Minibinder variants against a Mycobacteriaceae serine/threonine protein kinase

The target is a serine/threonine protein kinase from Mycobacteriaceae, possibly a single domain of it.

Target sequence: MSHLFNALRAATAAALMGSFVWLAAGTAAADPEPTPPPPPAPSGTPDPGTGTEADINNLAGNLSKGYGLNNCTAQPITGGQLASLLCGQNPDPKGPVQAKFYLFSKPDDMTTWFKNSAKDDVLVNCGDSSTKGPAPWHQGNNATTNGGQMLCGTYQDGAEIIWTTDAKNILSYIRASNGDTTALYKWWQANG

Starting binder sequence: SLEEDVREIFADYLSPDYEYDDRDFERVLEAVRNHPRFRELLENDPEFRRLAEFILRKYEEHYEVYKDPRMMREYIRAFYDNIMRVLS

Backbone model:
């Protein structure tokens, strides 16, 4: 597997790098040759296809506790997304090992993504809920304010929670390292 | 048109019924790379080149996430949408 990626990476990099340097390097014959001049420095141009800086920063300001641009990276967007952030292990060692967050332009696109993303999960009840999701969620003790929809379950034997934050058009995923859906839900209640 | 060529390359991957495997991004990347008009864009269009570099770099950085079929489906669709955006 990894040698195939290295070959594809090398071929892609060679195509992009070959115009800068390789003719000059072919004449060096002795001890470590001087490195060729670096390609022109990046001008600070934003990464292509990740959305605007404003949308990325807006999404980054509304993540689960412990996540931000210091531990999440912008990803290529698709569908009606304005921004997409992929995150690894939460600073809380009992927290998620992986998270993904999406900012959407339109609520309907977010809802479509929520429903499609849920198809692969094996659902369980969220906490003390009497039914499996998707179901509305509420923040804290305020039962009168619907925050969005959520589901709890497992994906590939890992516990997972998927939810929307309807006021902000954010779709969120968190995954645990194990199948303990109860522990992940408790974390989500305090931090999600 | 180049847009029609992109649709042909990605057609199976965009189908709701397509079953992804852990090599499909490699296949689509190779198909794009080997297409003469995309090869020309890689050589002559800095915006397309930055996109291709970014897409490959993020896949390699997060391979353990994107090798998963659910995530690979999303990533290939993002690659498609970003190509189409650059071409428009």
């Amino acid at each position: 597997m990894s040698h195939l990626f290295n070959a594809l990476r090398a071929a892609t990099a060679a195509a992009l790098m070959g115009s800068f340097v390789w003719l000059a390097a072919g004449t060096a014959a002795a001890d470590p040759e001087p490195t060729p001049p670096p390609p022109p420095a990046p001008s600070g141009t934003p990464d292509p296809g990740t959305g605007t800086e404003a949308d990325i920063n807006n999404l980054a300001g509304n993540l689960s506790k412990g996540y931000g641009l210091n531990n999440c990276t912008a990803q290529p967007i698709t569908g009606g997304q304005l921004a997409s952030l992929l995150c690894g292990q939460n600073p809380d060692p009992k927290g998620p090992v992986q998270a993904k967050f999406y900012l959407f332009s339109k609520p309907d696109d977010m809802t479509t993504w929520f429903k499609n993303s849920a198809k692969d999960d094996v659902l369980v009840n969220c906490g003390d809920s009497s039914t499996k999701g998707p179901a509305p969620w509420h923040q804290g003790n305020n039962a009168t304010t619907n925050g969005g929809q959520m589901l709890c379950g497992t994906y590939q034997d890992g516990a997972e929670i998927i939810w929307t934050t309807d006021a902000k058009n954010i779709l969120s995923y968190i995954r645990a390292s194990n199948g303990d859906t109860t522990a992940l839900y408790k974390w989500w209640q305090a931090n999600g | 048109s180049l847009e029609e060529d992109v649709r042909e390359i990605f057609a199976d991957y965009l189908s709701p019924d397509y079953e992804y495997d852990d090599r499909d991004f490699e296949r689509v990347l190779e198909a794009v790379r080997n297409h003469p008009r995309f090869r020309e864009l890689l050589e002559n269009d800095p915006e397309f080149r930055r996109l291709a570099e970014f897409i490959l770099r993020k896949y390699e950085e997060h391979y353990e996430v994107y090798k998963d079929p659910r995530m690979m489906r999303e990533y290939i669709r993002a690659f498609y949408d970003n190509i189409m955006r650059v071409l428009s």

All structures and changes in binding described here come from computation, and none has been measured.

1. The starting binder is the first working design, and the first mutation is F54Y. F54, in the binder's fourth helix, packs against the target's loop residues D47, P48, T50 and P76. Predicted affinity decreases sharply, and the variant cannot be placed on the target with confidence. Tyrosine adds only a hydroxyl, so the site may have no room at the tip of the ring, or no partner for a buried polar group. F54 stays.

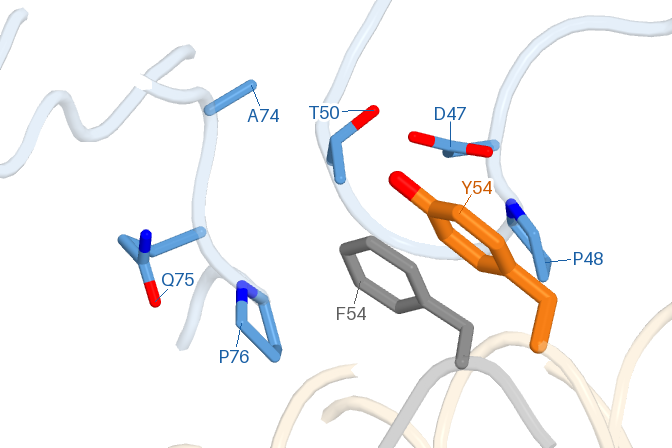
F54Y is overlaid on the earlier pose near target D47, P48, T50 and P76, with the old side chain in gray, the new one in orange and target residues in blue. The close-ups each come from a single predicted structure, whose polar contacts are dashed; the description keeps to bonds found in a majority of the models.

2. R49M replaces an arginine in binder helix 4 that has no consistent contact with the target. Predicted affinity is essentially unchanged. The methionine only grazes target L8. Elsewhere, binder Y66 gains packing against target Q75, and binder E26 loses its contact with target F5. Position 49 seems too peripheral for this exchange of charge for hydrophobicity to matter, and the mutation is not kept.

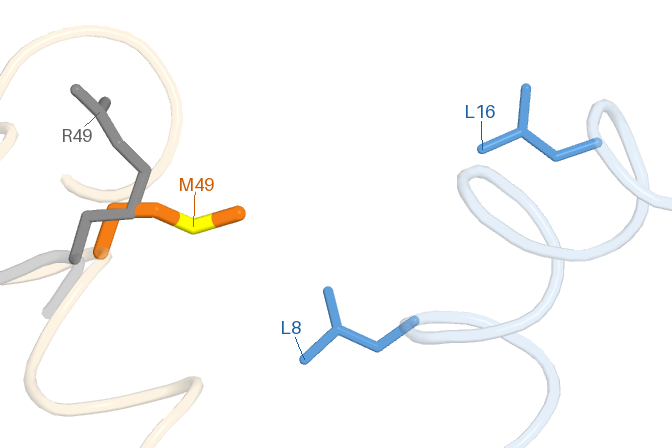
R49M is shown with target L8 and L16.

3. I55L alters a helix 4 residue that rests against the target's P76. The result is a decrease in predicted affinity. Leucine still meets P76, and binder R77 picks up a contact with target T78, so the contacts alone do not explain the loss. Leucine has the same size as isoleucine but branches one carbon farther from the backbone, a shape that may sit less well against the proline ring. The working design keeps I55.

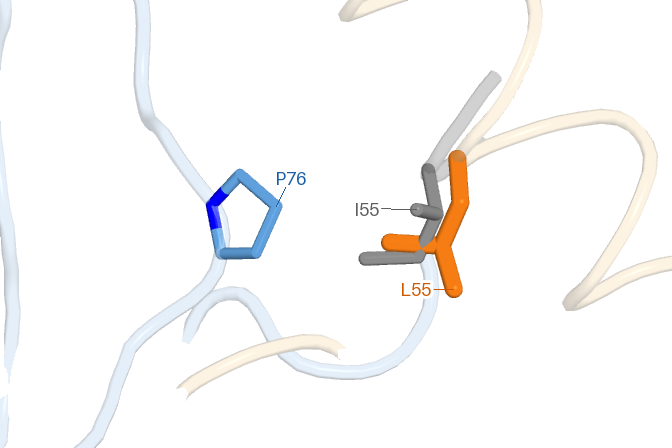
I55L is shown beside target P76.

4. E60D shortens a helix 4 glutamate that packs against target R9 and forms a salt bridge with it. Predicted affinity holds about level. The aspartate makes no lasting contact with the target, the binder shifts, and its E26 comes away from target F5. Since the salt bridge goes at no apparent cost, it probably contributes little, as is common for ion pairs exposed to water. The mutation is set aside.

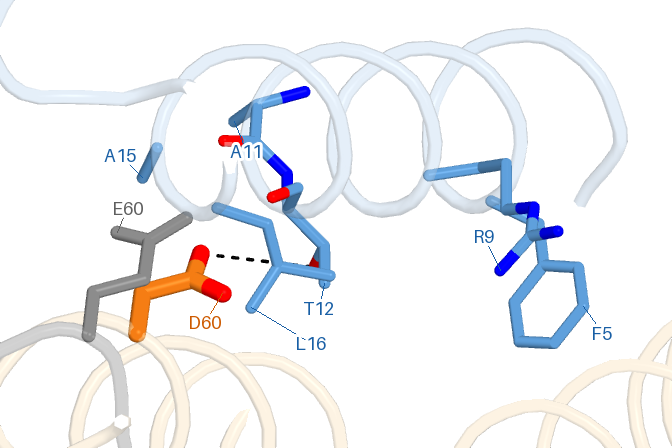
E60D is shown with target F5, R9, T12 and their neighbors.

5. L56F puts an aromatic ring in place of a helix 4 leucine that lies against target R9. There is a steep drop in predicted affinity, and no reliable binding pose emerges. The larger, stiffer side chain may crowd the target or upset the packing of the binder's own helices, though without a pose the cause stays uncertain. L56 is retained.

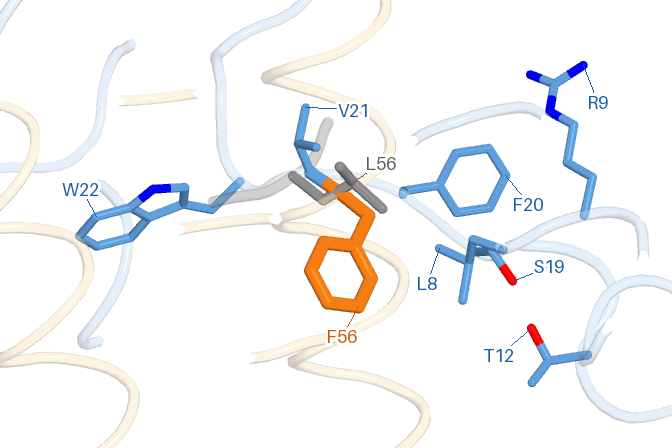
L56F is shown among target residues including L8, R9, T12 and F20.

6. R70F changes a residue in binder helix 5. The arginine forms salt bridges with target D121 and E160 and packs against Y155, while also lying near the like charge of target R175. Predicted affinity decreases greatly, and the modelled complex has no dependable arrangement. A phenyl ring could in principle pack against Y155, but it cannot pair with either carboxylate. Those two salt bridges likely outweigh any repulsion from R175, and R70 remains.

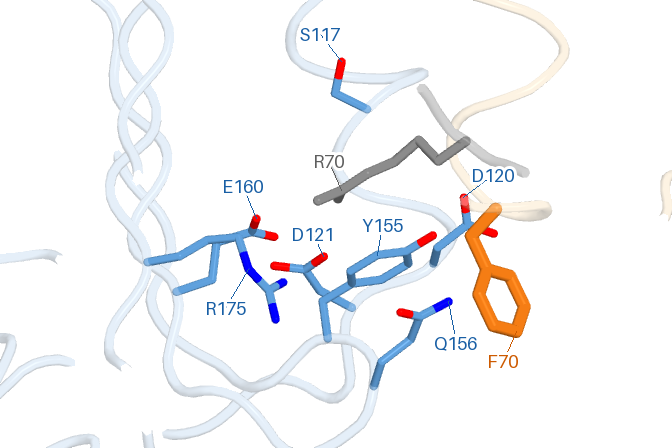
R70F is overlaid on the earlier pose near target D121, Y155, E160 and R175.

7. E74K reverses a charge in helix 5. The binder's E74 forms a salt bridge with target K100, hydrogen-bonds to Y102, and packs against Y102 and W113. This variant shows a large decrease in predicted affinity, with no well-defined position on the target. Lysine cannot accept a hydrogen bond from the tyrosine hydroxyl, and it would bring a positive charge close to K100. Both effects plausibly contribute. The working design is unchanged.

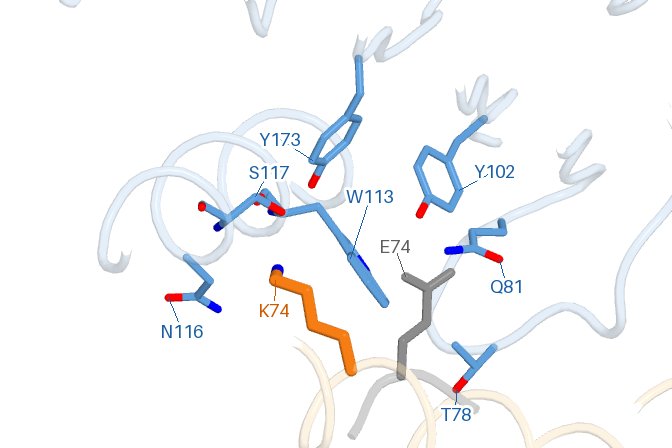
E74K is overlaid on the earlier pose near target Y102, W113 and Y173.

8. Y59Q exchanges a helix 4 tyrosine, which packs against target F5, for a smaller polar residue. Predicted affinity falls steeply. The glutamine finds no regular partner on the target, and the changes spread: binder V65 leaves target Q98, binder D68 loses its hydrogen bond to Q156, and binder E74 loses its salt bridge to K100. Binder R70 does gain packing against target D120. Such scattered effects suggest that the tyrosine helps hold the binder's helices in position, beyond its own contact with F5. Y59 stays.

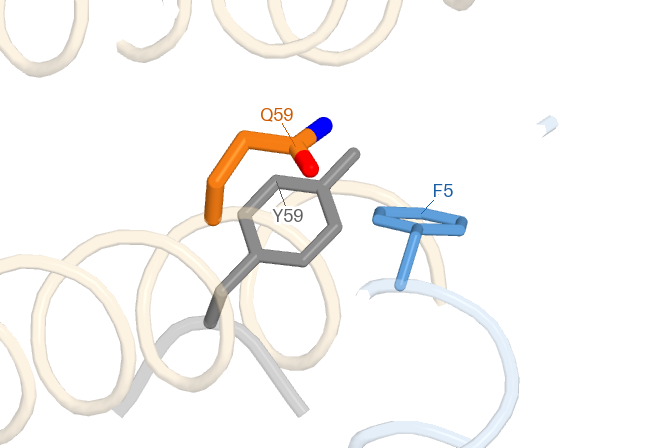
Y59Q is shown beside target F5.

9. R85E reverses the charge of a helix 5 arginine that only brushes the target's G49. Predicted affinity decreases by a wide margin. The glutamate has no persistent target contact, and the binder moves, separating its E26 from target F5 and its E60 from target R9. These losses hardly explain the result, since the same contacts vanish harmlessly with E60D. A new negative charge may be unwelcome near the target loop carrying D47, or within an already acidic binder. R85 is kept.

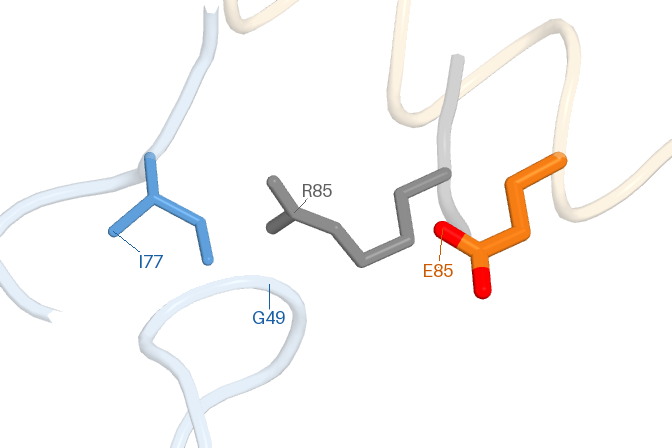
R85E is shown with target G49 and I77.

10. R70L returns to the binder arginine that pairs with target D121 and E160 and lies against Y155, this time substituting an aliphatic side chain. Predicted affinity drops heavily, and the binding mode is left unresolved. Leucine and phenylalanine differ in size and shape yet fare alike, which points to what both lack: a long, positively charged side chain that can reach the two acids. The working design retains R70.

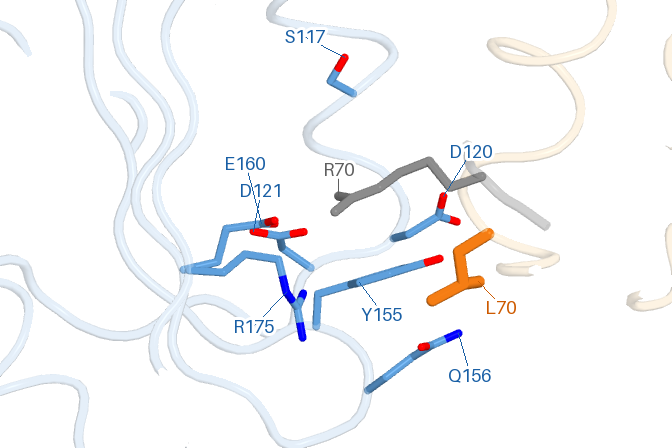
R70L is overlaid on the earlier pose near target D121, Y155, E160 and R175.

11. I55M revisits the helix 4 isoleucine that packs against target P76. Predicted affinity increases. Methionine keeps the P76 contact and adds no new partner, while the contacts of binder E26 with target F5 and of binder E60 with target R9 disappear. The gain is therefore not evident from the contacts. One reading that also fits I55L is that an unbranched, flexible chain can settle against the proline better than either branched one. The I55M variant becomes the working design.

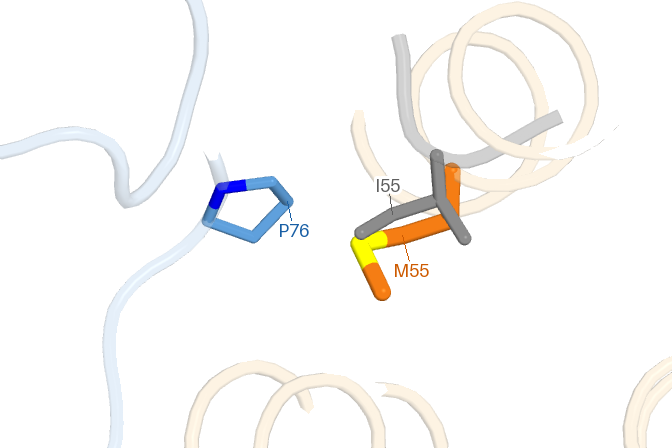
I55M is shown beside target P76.

12. N82Y, made on the new working design, enlarges a helix 5 asparagine that lightly touches target P48, G49, P76 and I77. Predicted affinity decreases. The tyrosine packs against G49, while farther off, binder D68 loses its hydrogen bond to target Q156. The ring may be too bulky for the space where these two target loops meet, so that the firmer local contact comes at the expense of the overall fit. The mutation is dropped.

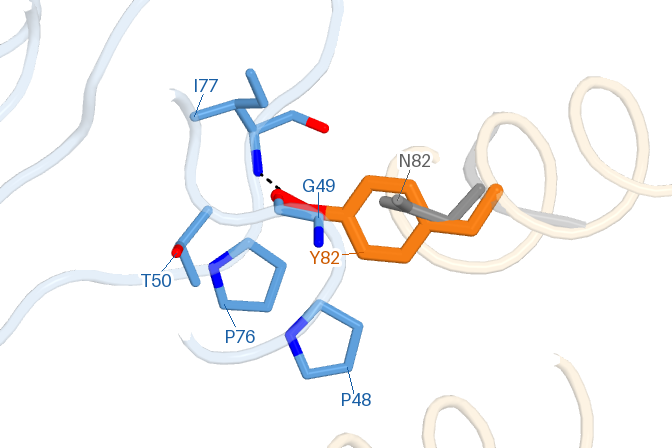
N82Y is shown with target P48, G49, P76 and I77, with the earlier binder overlaid on the new pose.

13. A78V adds two methyl groups to a helix 5 alanine that sits against target P76 and T78. A decrease in predicted affinity follows. Valine touches both residues and I77 as well, and the pose shifts: binder D81 now packs against target T78, and binder N82 hydrogen-bonds to the backbone of target I77. The extra contacts do not amount to a better fit. Valine probably displaces the helix from a close approach that alanine allows, and its branching is also less suited to a helix. A78 stays.

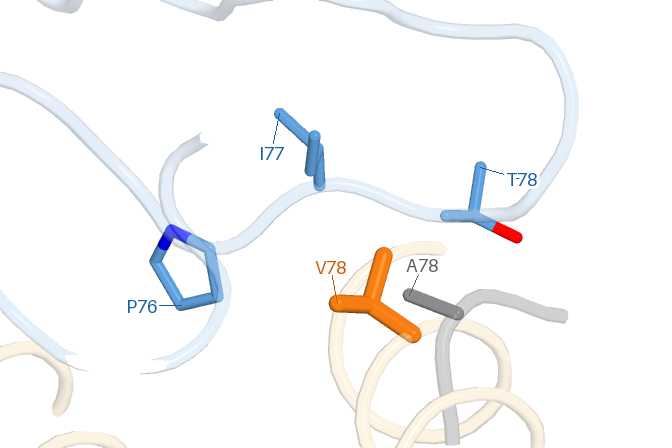
A78V is shown against target P76, I77 and T78.

14. M71F replaces a helix 5 methionine that packs against K100 on a target strand. This time predicted affinity increases. The phenylalanine keeps the K100 contact and also reaches target Y173, although binder D68 gives up its hydrogen bonds to target Y155 and Q156. A flat ring likely covers the lysine's hydrocarbon stem and the nearby tyrosine better than methionine does, enough to outweigh the lost polar contacts. The working design now carries I55M/M71F.

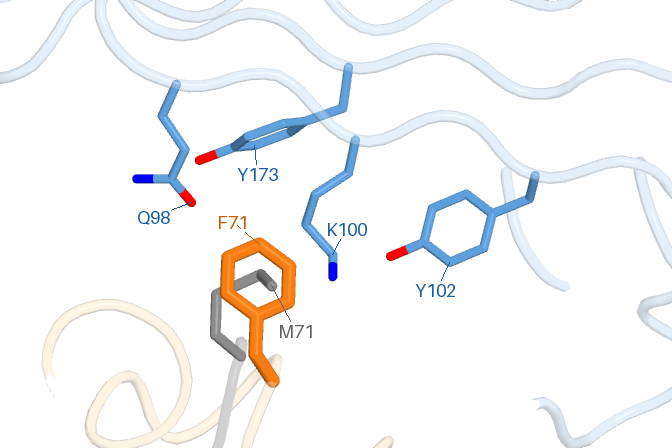
M71F is shown with target Q98, K100, Y102 and Y173.

15. E74L makes binder position 74 hydrophobic. In the current working design, the glutamate hydrogen-bonds to target Y102 and packs against Y102 and W113, without its earlier salt bridge to K100. Predicted affinity decreases. Leucine keeps only the W113 contact. Like lysine, it cannot accept a hydrogen bond from Y102, which suggests that this partly aromatic site still needs a polar acceptor. E74 is retained.

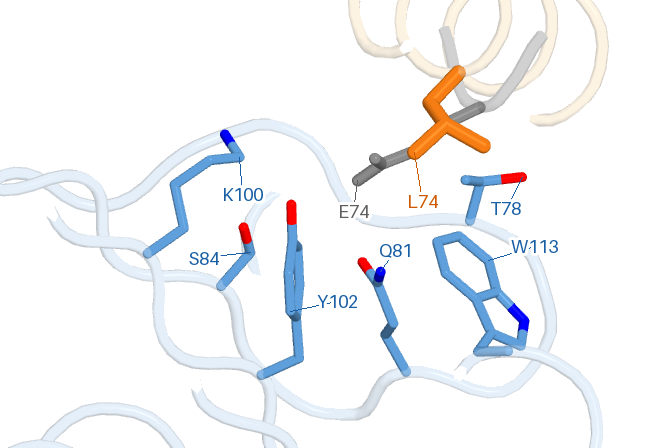
E74L is shown with target K100, Y102 and W113.

The best design overall is I55M/M71F. Its predicted affinity is far higher than that of the starting binder, and its interface is modelled with confidence.

Final binder sequence: SLEEDVREIFADYLSPDYEYDDRDFERVLEAVRNHPRFRELLENDPEFRRLAEFMLRKYEEHYEVYKDPRFMREYIRAFYDNIMRVLS

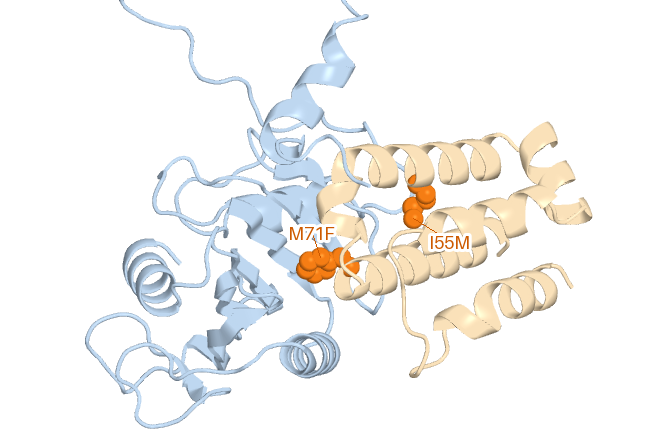
The final complex is shown with the target in pale blue, the binder in pale orange and the side chains of M55 and F71 as orange spheres.

The predictions favor a binder whose fourth and fifth helices fit closely around the target's P76 loop. Binder F54, M55, Y75 and A78 all pack against that proline. The preferred side chains are a ring without a hydroxyl at 54, a flexible hydrophobic chain at 55, and small residues at 78 and 82. Nearby, binder H62 hydrogen-bonds to target T73 and Q75, Y66 to Q75, and D81 to T78, while binder H62 and V65 cover target L86 and binder R77 lies against T78. These supporting positions, like Y75, are not tested by mutation.

On the adjoining surface, the predictions favor three distinct chemistries: arginine at binder position 70 for target D121 and E160, phenylalanine at 71 for K100 and Y173, and glutamate at 74 for Y102 and W113. Contacts with the target's F5 and R9 are absent from the final interface and appear dispensable, although binder L56 and Y59, which make such contacts at the start, seem worth preserving. The changes to avoid, by these predictions, are hydrophobic replacements at 70 or 74, charge reversals at 74 or 85, leucine at 55, glutamine at 59, and added bulk at 54, 56, 78 or 82.